The target was an RRM domain-containing protein from Pentapetalae.

Target sequence: MTNSSVYVGNLHEGVNNRVLYDILIQAGYVIDLYIPYDMETNKHKGFAFVKYETKEIADYAVKLFSDIVILYEKTLKFAISRPMTTPNIPSRPSSNRRVYGK

Starting nanobody, numbered sequentially along the chain: QVQLVESGGGVVQPGRSLRLSCAASGSISSFQVLGWYRQAPGKQRELVASILTRADITNYADSVKGRFTISRDNSKNTMYLQMNSLKPEDTAVYYCYAFGLSGSRDTFSDGTDYWGQGTQVTVSS

The two are predicted to dock like this:
């Protein structure tokens, strides 16, 4: 599997998984969408990561969305991102993936 | 485990500058996002600035945009926050922050937050 992950930044606090997903699928099939949340404040951290099916779709998404997607008067920022390859295994989760309804 | 240690805080007059440093015990290039948060007394901590390590894409809180600059030096394993034109409203404990995300070929694993212990910045006349 090639590098098919995209960073999405400059997210207003009102942006959630549903809103992002509905935009992101316009470039191609989304395998996973991860928005880190700060559980003490109950707010996301202003960025997200999306994994597309292929690197080609990820490249297309960055080109398609960059500088044109505006939510809550903030222009979203997109860039190819590679998964962390460090050998460190978290001793505990400190950035919880938001899970709603399930 | 990764340790983050801030330095550079202090007491300054309004309009002056400070530069905060955050030294990491591990390679900062291993994290996806680096950043600075701050917490004033009686308030929730808030994002001040962030940077995507692989593309140097930065984001700033509206209250600091144009005055603060986040940067990093991978060779020194250190990130910085240059704070210009400081205001009393900038008084807070400043925390450096790092986020690491890993995953399989099919899905992301849970990410990990790393926090420094904080450095006090006080802006008063």
């Amino acid at each position: 599997m090639t590098n098919s992950s995209v960073y999405v930044g400059n997210l207003h606090e009102g942006v959630n998984n549903r809103v992002l997903y509905d935009i992101l699928i316009q470039a191609g099939y989304v395998i996973d969408l991860y928005i880190p949340y700060d559980m003490e404040t109950n707010k996301h951290k202003g960025f997200a990561f999306v994994k597309y099916e292929t690197k080609e779709i990820a490249d297309y998404a960055v080109k398609l969305f960059s500088d044109i997607v505006i939510l809550y008067e903030k222009t979203l920022k997109f860039a190819i991102s590679r998964p962390m390859t460090t050998p460190n295994i978290p001793s505990r989760p400190s950035s919880n993936r938001r899970v709603y309804g399930k | 485990q990764v340790q983050l240690v801030e330095s550079g805080g202090g007491v300054v007059q309004p309009g002056r500058s400070l530069r905060l440093s955050c030294a990491a015990s591990g390679s900062i290039s291993s994290f996806q996002v680096l950043g600075w948060y701050r917490q004033a007394p009686g308030k929730q901590r808030e994002l001040v600035a962030s940077i995507l390590t692989r593309a140097d894409i930065t984001n700033y809180a509206d209250s600091v945009k144009g005055r603060f600059t986040i940067s990093r030096d991978n060779s020194k394993n250190t990130m910085y926050l240059q704070m210009n034109s400081l205001k009393p409203e900038d008084t807070a404990v400043y925390y450096c922050y790092a986020f690491g995300l890993s995953g399989s070929r099919d899905t992301f694993s849970d990410g990990t937050d790393y926090w420094g212990q904080g450095t006090q910045v006080t802006v008063s006349s």

All structures and effects on binding were computed rather than measured.

## Trial 1: Q32Y

Binder Gln32, in CDR1, lay against target Phe49 and hydrogen-bonded to the target's Arg82 backbone. Its replacement with tyrosine ranked lower than the starting design, which remained the baseline. Tyr32 extended its contacts along target Arg82 to Met84, but binder Leu101 lost its backbone hydrogen bond to Met84. The ring may have crowded its CDR3 neighbor.

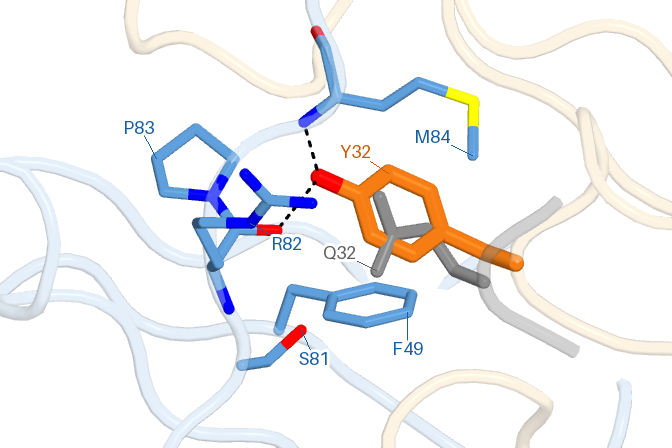
Q32Y near target Phe49 and Met84, with the old side chain gray, the new one orange and target residues blue. Throughout, dashed lines are the polar contacts of just the one model drawn; only those that persist from model to model count as bonds in the text.

## Trial 2: S29F and T107S

Ser29 in CDR1 had no persistent target contact, and Thr107 in CDR3 grazed target Asp32 and Lys51. The pair of replacements scored above the baseline and was carried forward. Phe29 brushed target Met84, Ser107 kept the same light contacts, and binder Asp113 gained a hydrogen bond to target Ser94. These small changes did not clearly explain the gain.

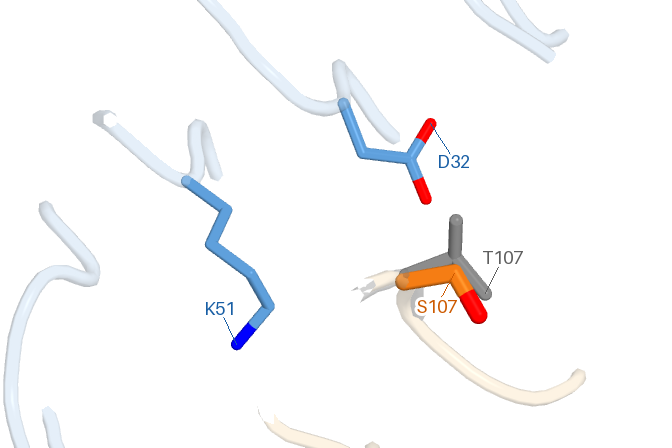
T107S beside target Asp32 and Lys51.

## Trial 3: S104E, D113G and Y114I

In CDR3, the Ser104 backbone hydrogen-bonded to target Lys51, Asp113 paired with target Lys45 and Ser94, and Tyr114 skimmed target Pro87 and Ser91. The variant was predicted to bind worse and was dropped. None of the new residues held a contact, and the pose shifted. Losing the salt bridge to Lys45 plausibly contributed.

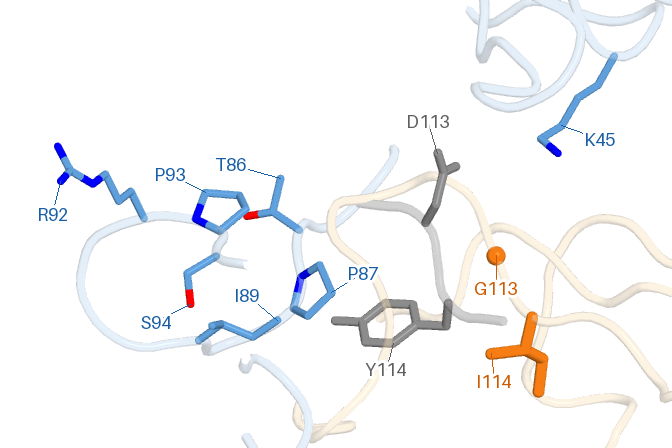
D113G and Y114I near target Lys45, Pro87 and Ser94.

## Trial 4: R105W, S107K and G111Y

Within CDR3, Arg105 contacted target Met1, Ser107 grazed target Asp32 and Lys51, and the Gly111 backbone hydrogen-bonded to target Tyr34. The combination was computed to be strongly unfavorable. Trp105 reached target Phe49 and Pro83, but Lys107 made no lasting contact and Tyr111 lacked the hydrogen bond. Binder Val33 and Leu101 both left Phe49, suggesting that the added bulk disturbed existing packing.

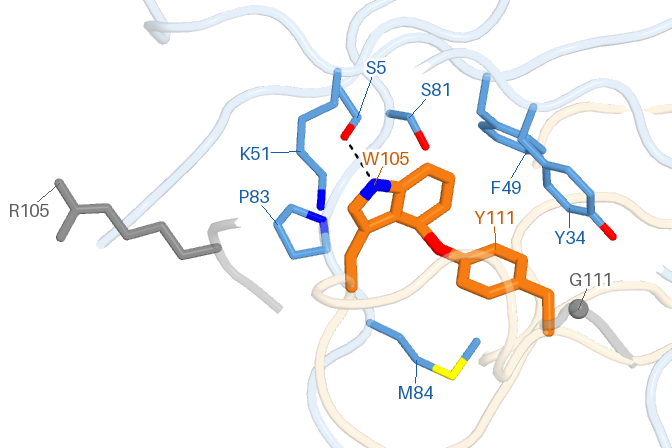
R105W and G111Y near target Tyr34, Phe49 and Pro83, with the old binder laid onto the new pose.

## Trial 5: Y97A and G103S

Tyr97, at the base of CDR3, rested against target Lys45, while binder Gly103 lightly touched target Pro83. The variant ranked level with the baseline and was not adopted. Ala97 lost its contact, Ser103 hydrogen-bonded to target Lys51, and binder Phe99 traded much of its packing for contact with Lys45. Gains and losses may have canceled.

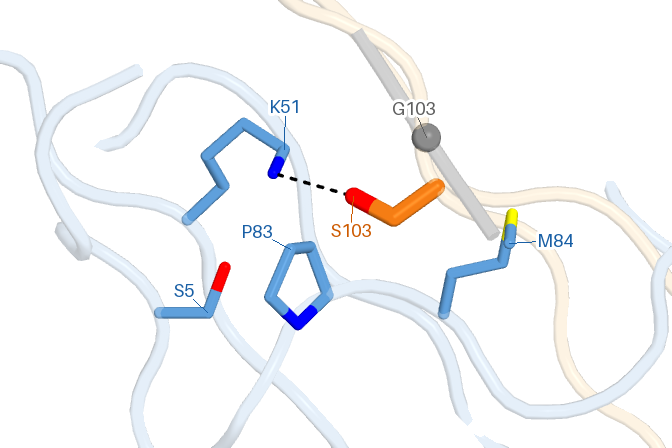
G103S near target Lys51 and Pro83.

## Trial 6: F99Y, R105Y and F108Q

In CDR3, Phe99 sat against target Tyr34, Pro36, Phe47 and Phe49, and Arg105 met target Met1. Binder Phe108 covered target Ser5, Asp32, Tyr34 and Phe49 to Lys51. This variant scored far below the baseline. Tyr99 kept the same partners and Tyr105 moved to target Pro83, whereas Gln108 disengaged. A polar amide probably suited that largely nonpolar patch poorly, although its effect was not isolated.

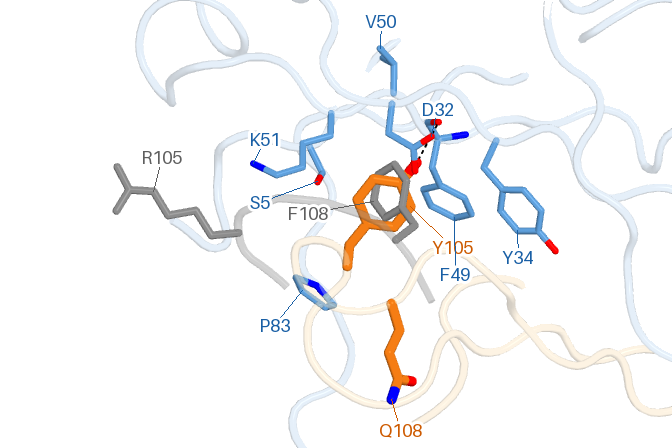
F108Q and R105Y near target Tyr34, Phe49 and Pro83.

## Trial 7: L101R and D106F

CDR3 residue Leu101 lay against target Tyr34 and Phe49, with a backbone hydrogen bond to target Met84. Binder Asp106 only brushed target Ile31 and Lys51. The double replacement was markedly inferior by the score. Arg101 retained Phe49 and the hydrogen bond but lost Tyr34, and Phe106 found no partner. A long, charged chain may have fitted the aromatic surface less well than compact leucine.

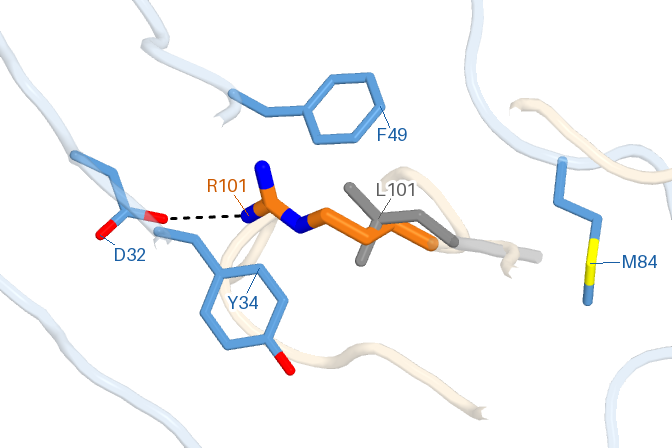
L101R beside target Tyr34, Phe49 and Met84.

## Trial 8: L52F

Leu52 in CDR2 contacted target Tyr7. Phenylalanine at this position was predicted to bind better, and the variant became the baseline. The ring kept Tyr7 and also reached target Phe49, Ala79 and Ser81, while binder Ile57 took over Val33's contact with Tyr7. The larger, flat side chain apparently covered sheet surface that leucine had left open.

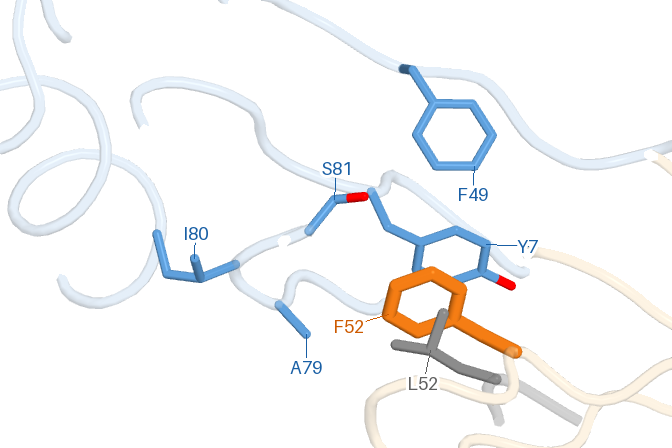
L52F beside target Tyr7, Phe49, Ala79 and Ser81.

## Trial 9: F52L, D106T and S107T

Binder Phe52 spanned target Tyr7, Phe49, Ala79 and Ser81. In CDR3, Asp106 grazed target Ile31, and Ser107 grazed target Asp32 and Lys51. The variant ranked lower, leaving the baseline unchanged. Leu52 held only Tyr7, both threonines made marginal contacts, and the pose moved. Removal of the ring was the likeliest cause, given the preceding trial.

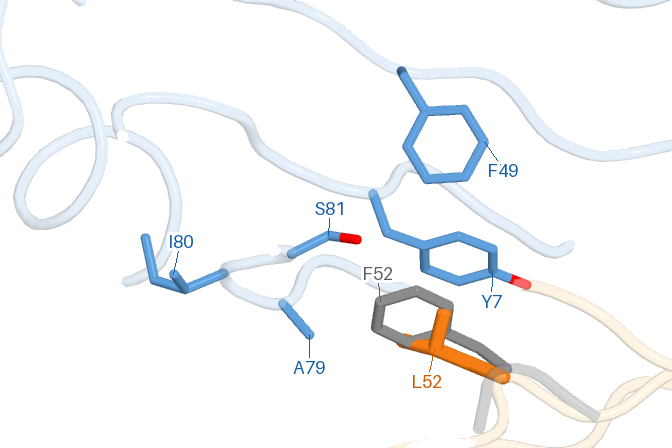
F52L beside target Tyr7, Phe49, Ala79 and Ser81.

## Trial 10: F29Y, T58Y and F108A

Phe29 in CDR1 had no stable contact in this baseline, and the Thr58 backbone in CDR2 hydrogen-bonded to target Lys77. Binder Phe108 occupied the patch around target Tyr34 and Phe49. Together the replacements were computed to be unfavorable. Tyr29 reached target Met84 and Tyr58 preserved the backbone bond, but Ala108 merely skimmed target Asp32. Uncovering the patch probably outweighed the new contact.

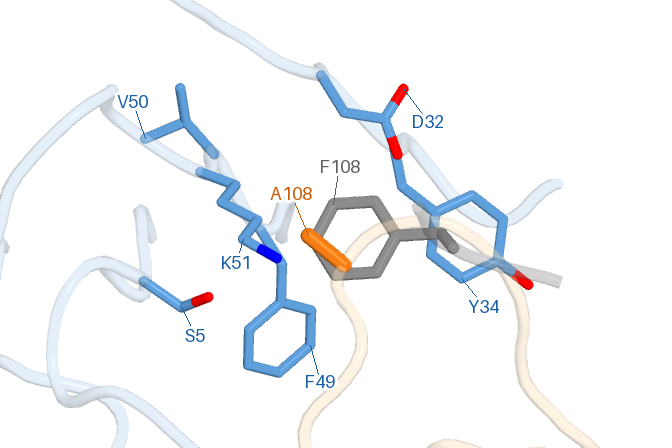
F108A near target Asp32, Tyr34, Phe49 and Lys51.

## Trial 11: F99R

Phe99 in CDR3 nestled among target Tyr34, Pro36, Phe47 and Phe49. With arginine there, the design was predicted to bind far worse. The complex could not be modelled reliably, so no new contacts could be assigned. A flexible, charged side chain was probably a poor substitute for a ring in this hydrophobic cluster.

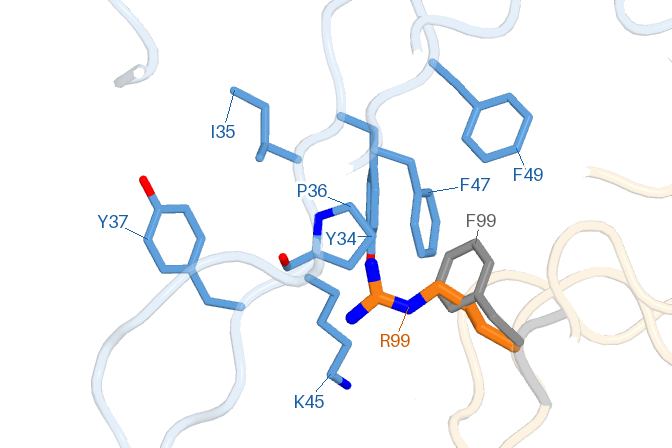
F99R near target Tyr34, Pro36, Phe47 and Phe49, with the variant laid onto the earlier design's pose.

## Trial 12: G103S and R105A

In CDR3, Gly103 had no persistent partner, and Arg105 contacted target Met1. The variant scored about even with the baseline, which was retained. Ser103 touched target Pro83 and hydrogen-bonded to target Lys51 and Met84, while Ala105 made only faint contacts. Either the effects offset each other or neither position mattered much.

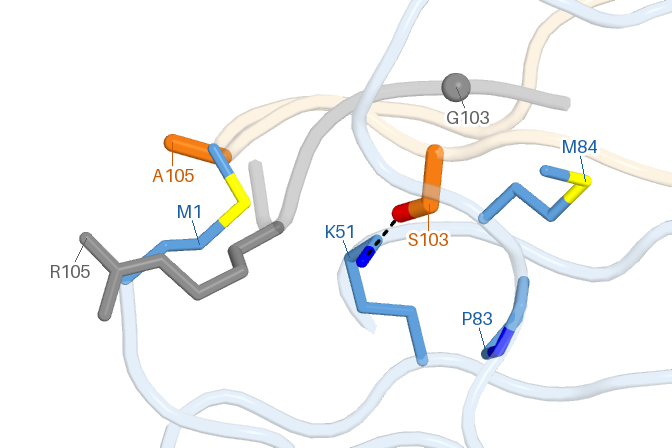
G103S and R105A near target Met1, Lys51 and Met84, with the old binder laid onto the new pose.

## Trial 13: Q32E

Gln32 in CDR1 rested against target Phe49. Its replacement with glutamate was computed to be roughly neutral and was not kept. Glu32 retained that contact and hydrogen-bonded to target Ser81, while binder Asp62 lost its salt bridge to target Lys74. Similarity in size and shape probably made the exchange tolerable.

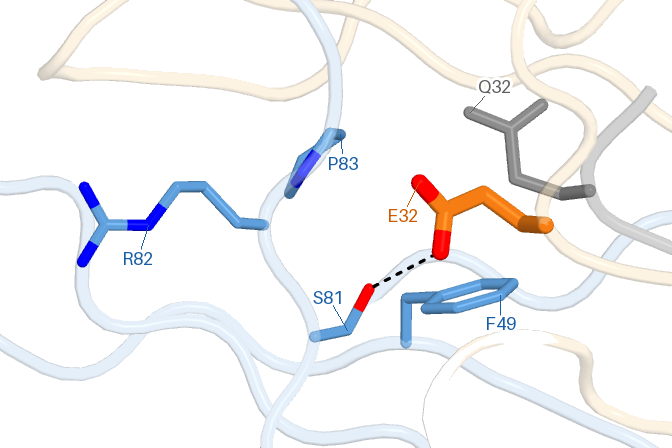
Q32E beside target Phe49 and Ser81.

## Trial 14: Q32E, R54Q and D110P

Binder Gln32 contacted target Phe49, Arg54 in CDR2 hydrogen-bonded to the target's Arg82 backbone, and Asp110 in CDR3 brushed target Tyr34 and Arg97. The combination was superior by the score and became the baseline. Gln54 kept the hydrogen bond and settled against target Ser81, Arg82 and Met84. Glu32 also reached Met84, and Pro110 grazed Tyr34. Removing a positive charge near Arg82 may have eased repulsion, and proline may have stiffened the loop. Q32E alone had been neutral, but the contributions could not be separated further.

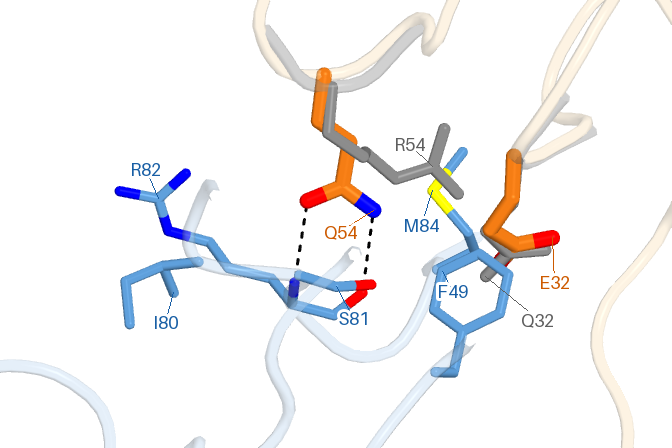
R54Q and Q32E near target Phe49, Ser81, Arg82 and Met84.

## Trial 15: V33I, F52L and F108L

Val33 in CDR1 touched target Phe47, binder Phe52 spanned the sheet from target Tyr7 to Phe49, and binder Phe108 covered the patch around target Tyr34. The variant ranked much lower than the baseline. Ile33 added target Tyr7, but Leu52 kept only Tyr7, Leu108 lost Tyr34 and its backbone bond to target Asp32, and the pose shifted. Hydrophobicity alone seemed insufficient to replace the rings.

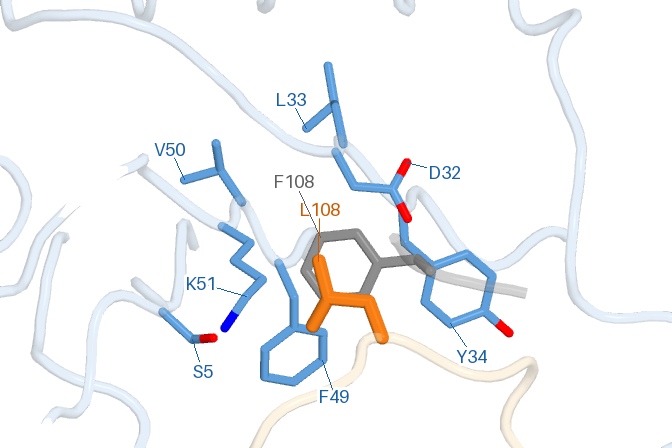
F108L near target Asp32, Tyr34, Phe49 and Lys51.

## Trial 16: L101Y

Leu101 in CDR3 lay against target Tyr34 and Phe49. Tyrosine scored below the baseline and was not adopted. It kept both partners and added target Pro83, but binder Phe99 lost target Phe49 and binder Glu32 lost target Met84. As with arginine here, the larger side chain may have fitted poorly in a space suited to leucine.

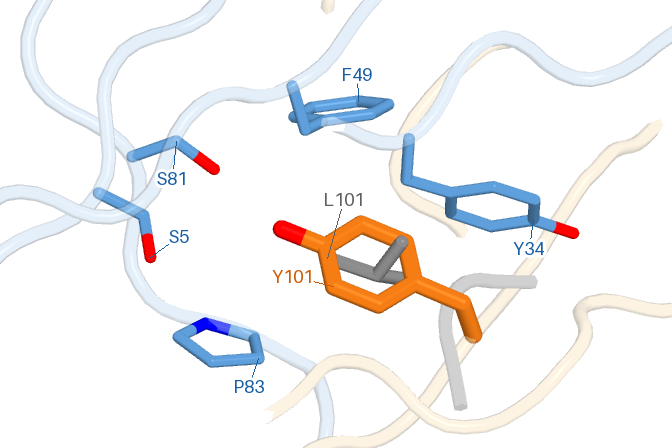
L101Y near target Tyr34, Phe49 and Pro83, with the old binder laid onto the new pose.

## Final design and target preferences

The best design came from trial 14 and carried S29F, Q32E, L52F, R54Q, T107S and D110P. It ranked far higher than the start, and its interface was predicted with confidence.

Final sequence: QVQLVESGGGVVQPGRSLRLSCAASGSIFSFEVLGWYRQAPGKQRELVASIFTQADITNYADSVKGRFTISRDNSKNTMYLQMNSLKPEDTAVYYCYAFGLSGSRDSFSPGTDYWGQGTQVTVSS

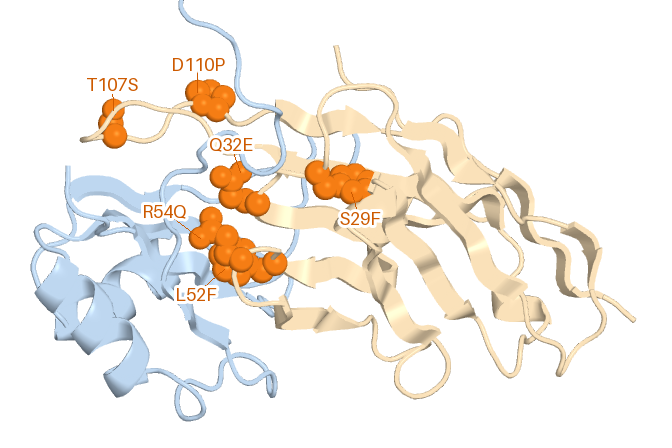
The final complex, with the target pale blue, the binder pale orange and side chains that differ from the start as orange spheres.

The predictions favored covering the target's aromatic sheet face (Tyr7, Tyr34, Phe47 and Phe49) with binder phenylalanines at 52, 99 and 108 and a compact leucine at 101. Single replacements supported the choices at 52, 99 and 101, while the evidence for 108 came from combinations. Near target Ser81 to Met84, the predictions favored glutamine or glutamate at binder position 32 and, less certainly, neutral glutamine at 54.

Polar contacts surrounded this core. Binder Asp113 paired with target Lys45, and the Gly111 backbone bonded to target Tyr34; variants that included replacement of either fared worse. Binder Arg45 paired with target Asp38 and Glu40, binder Asp62 with target Lys74, and binder Asn59 with target Tyr7 and Lys77, although these positions were never varied.

The predictions argued against arginine in the hydrophobic core, smaller side chains at 52 or 108, and tyrosine at 32 or 101, where extra contacts came at the expense of neighboring ones.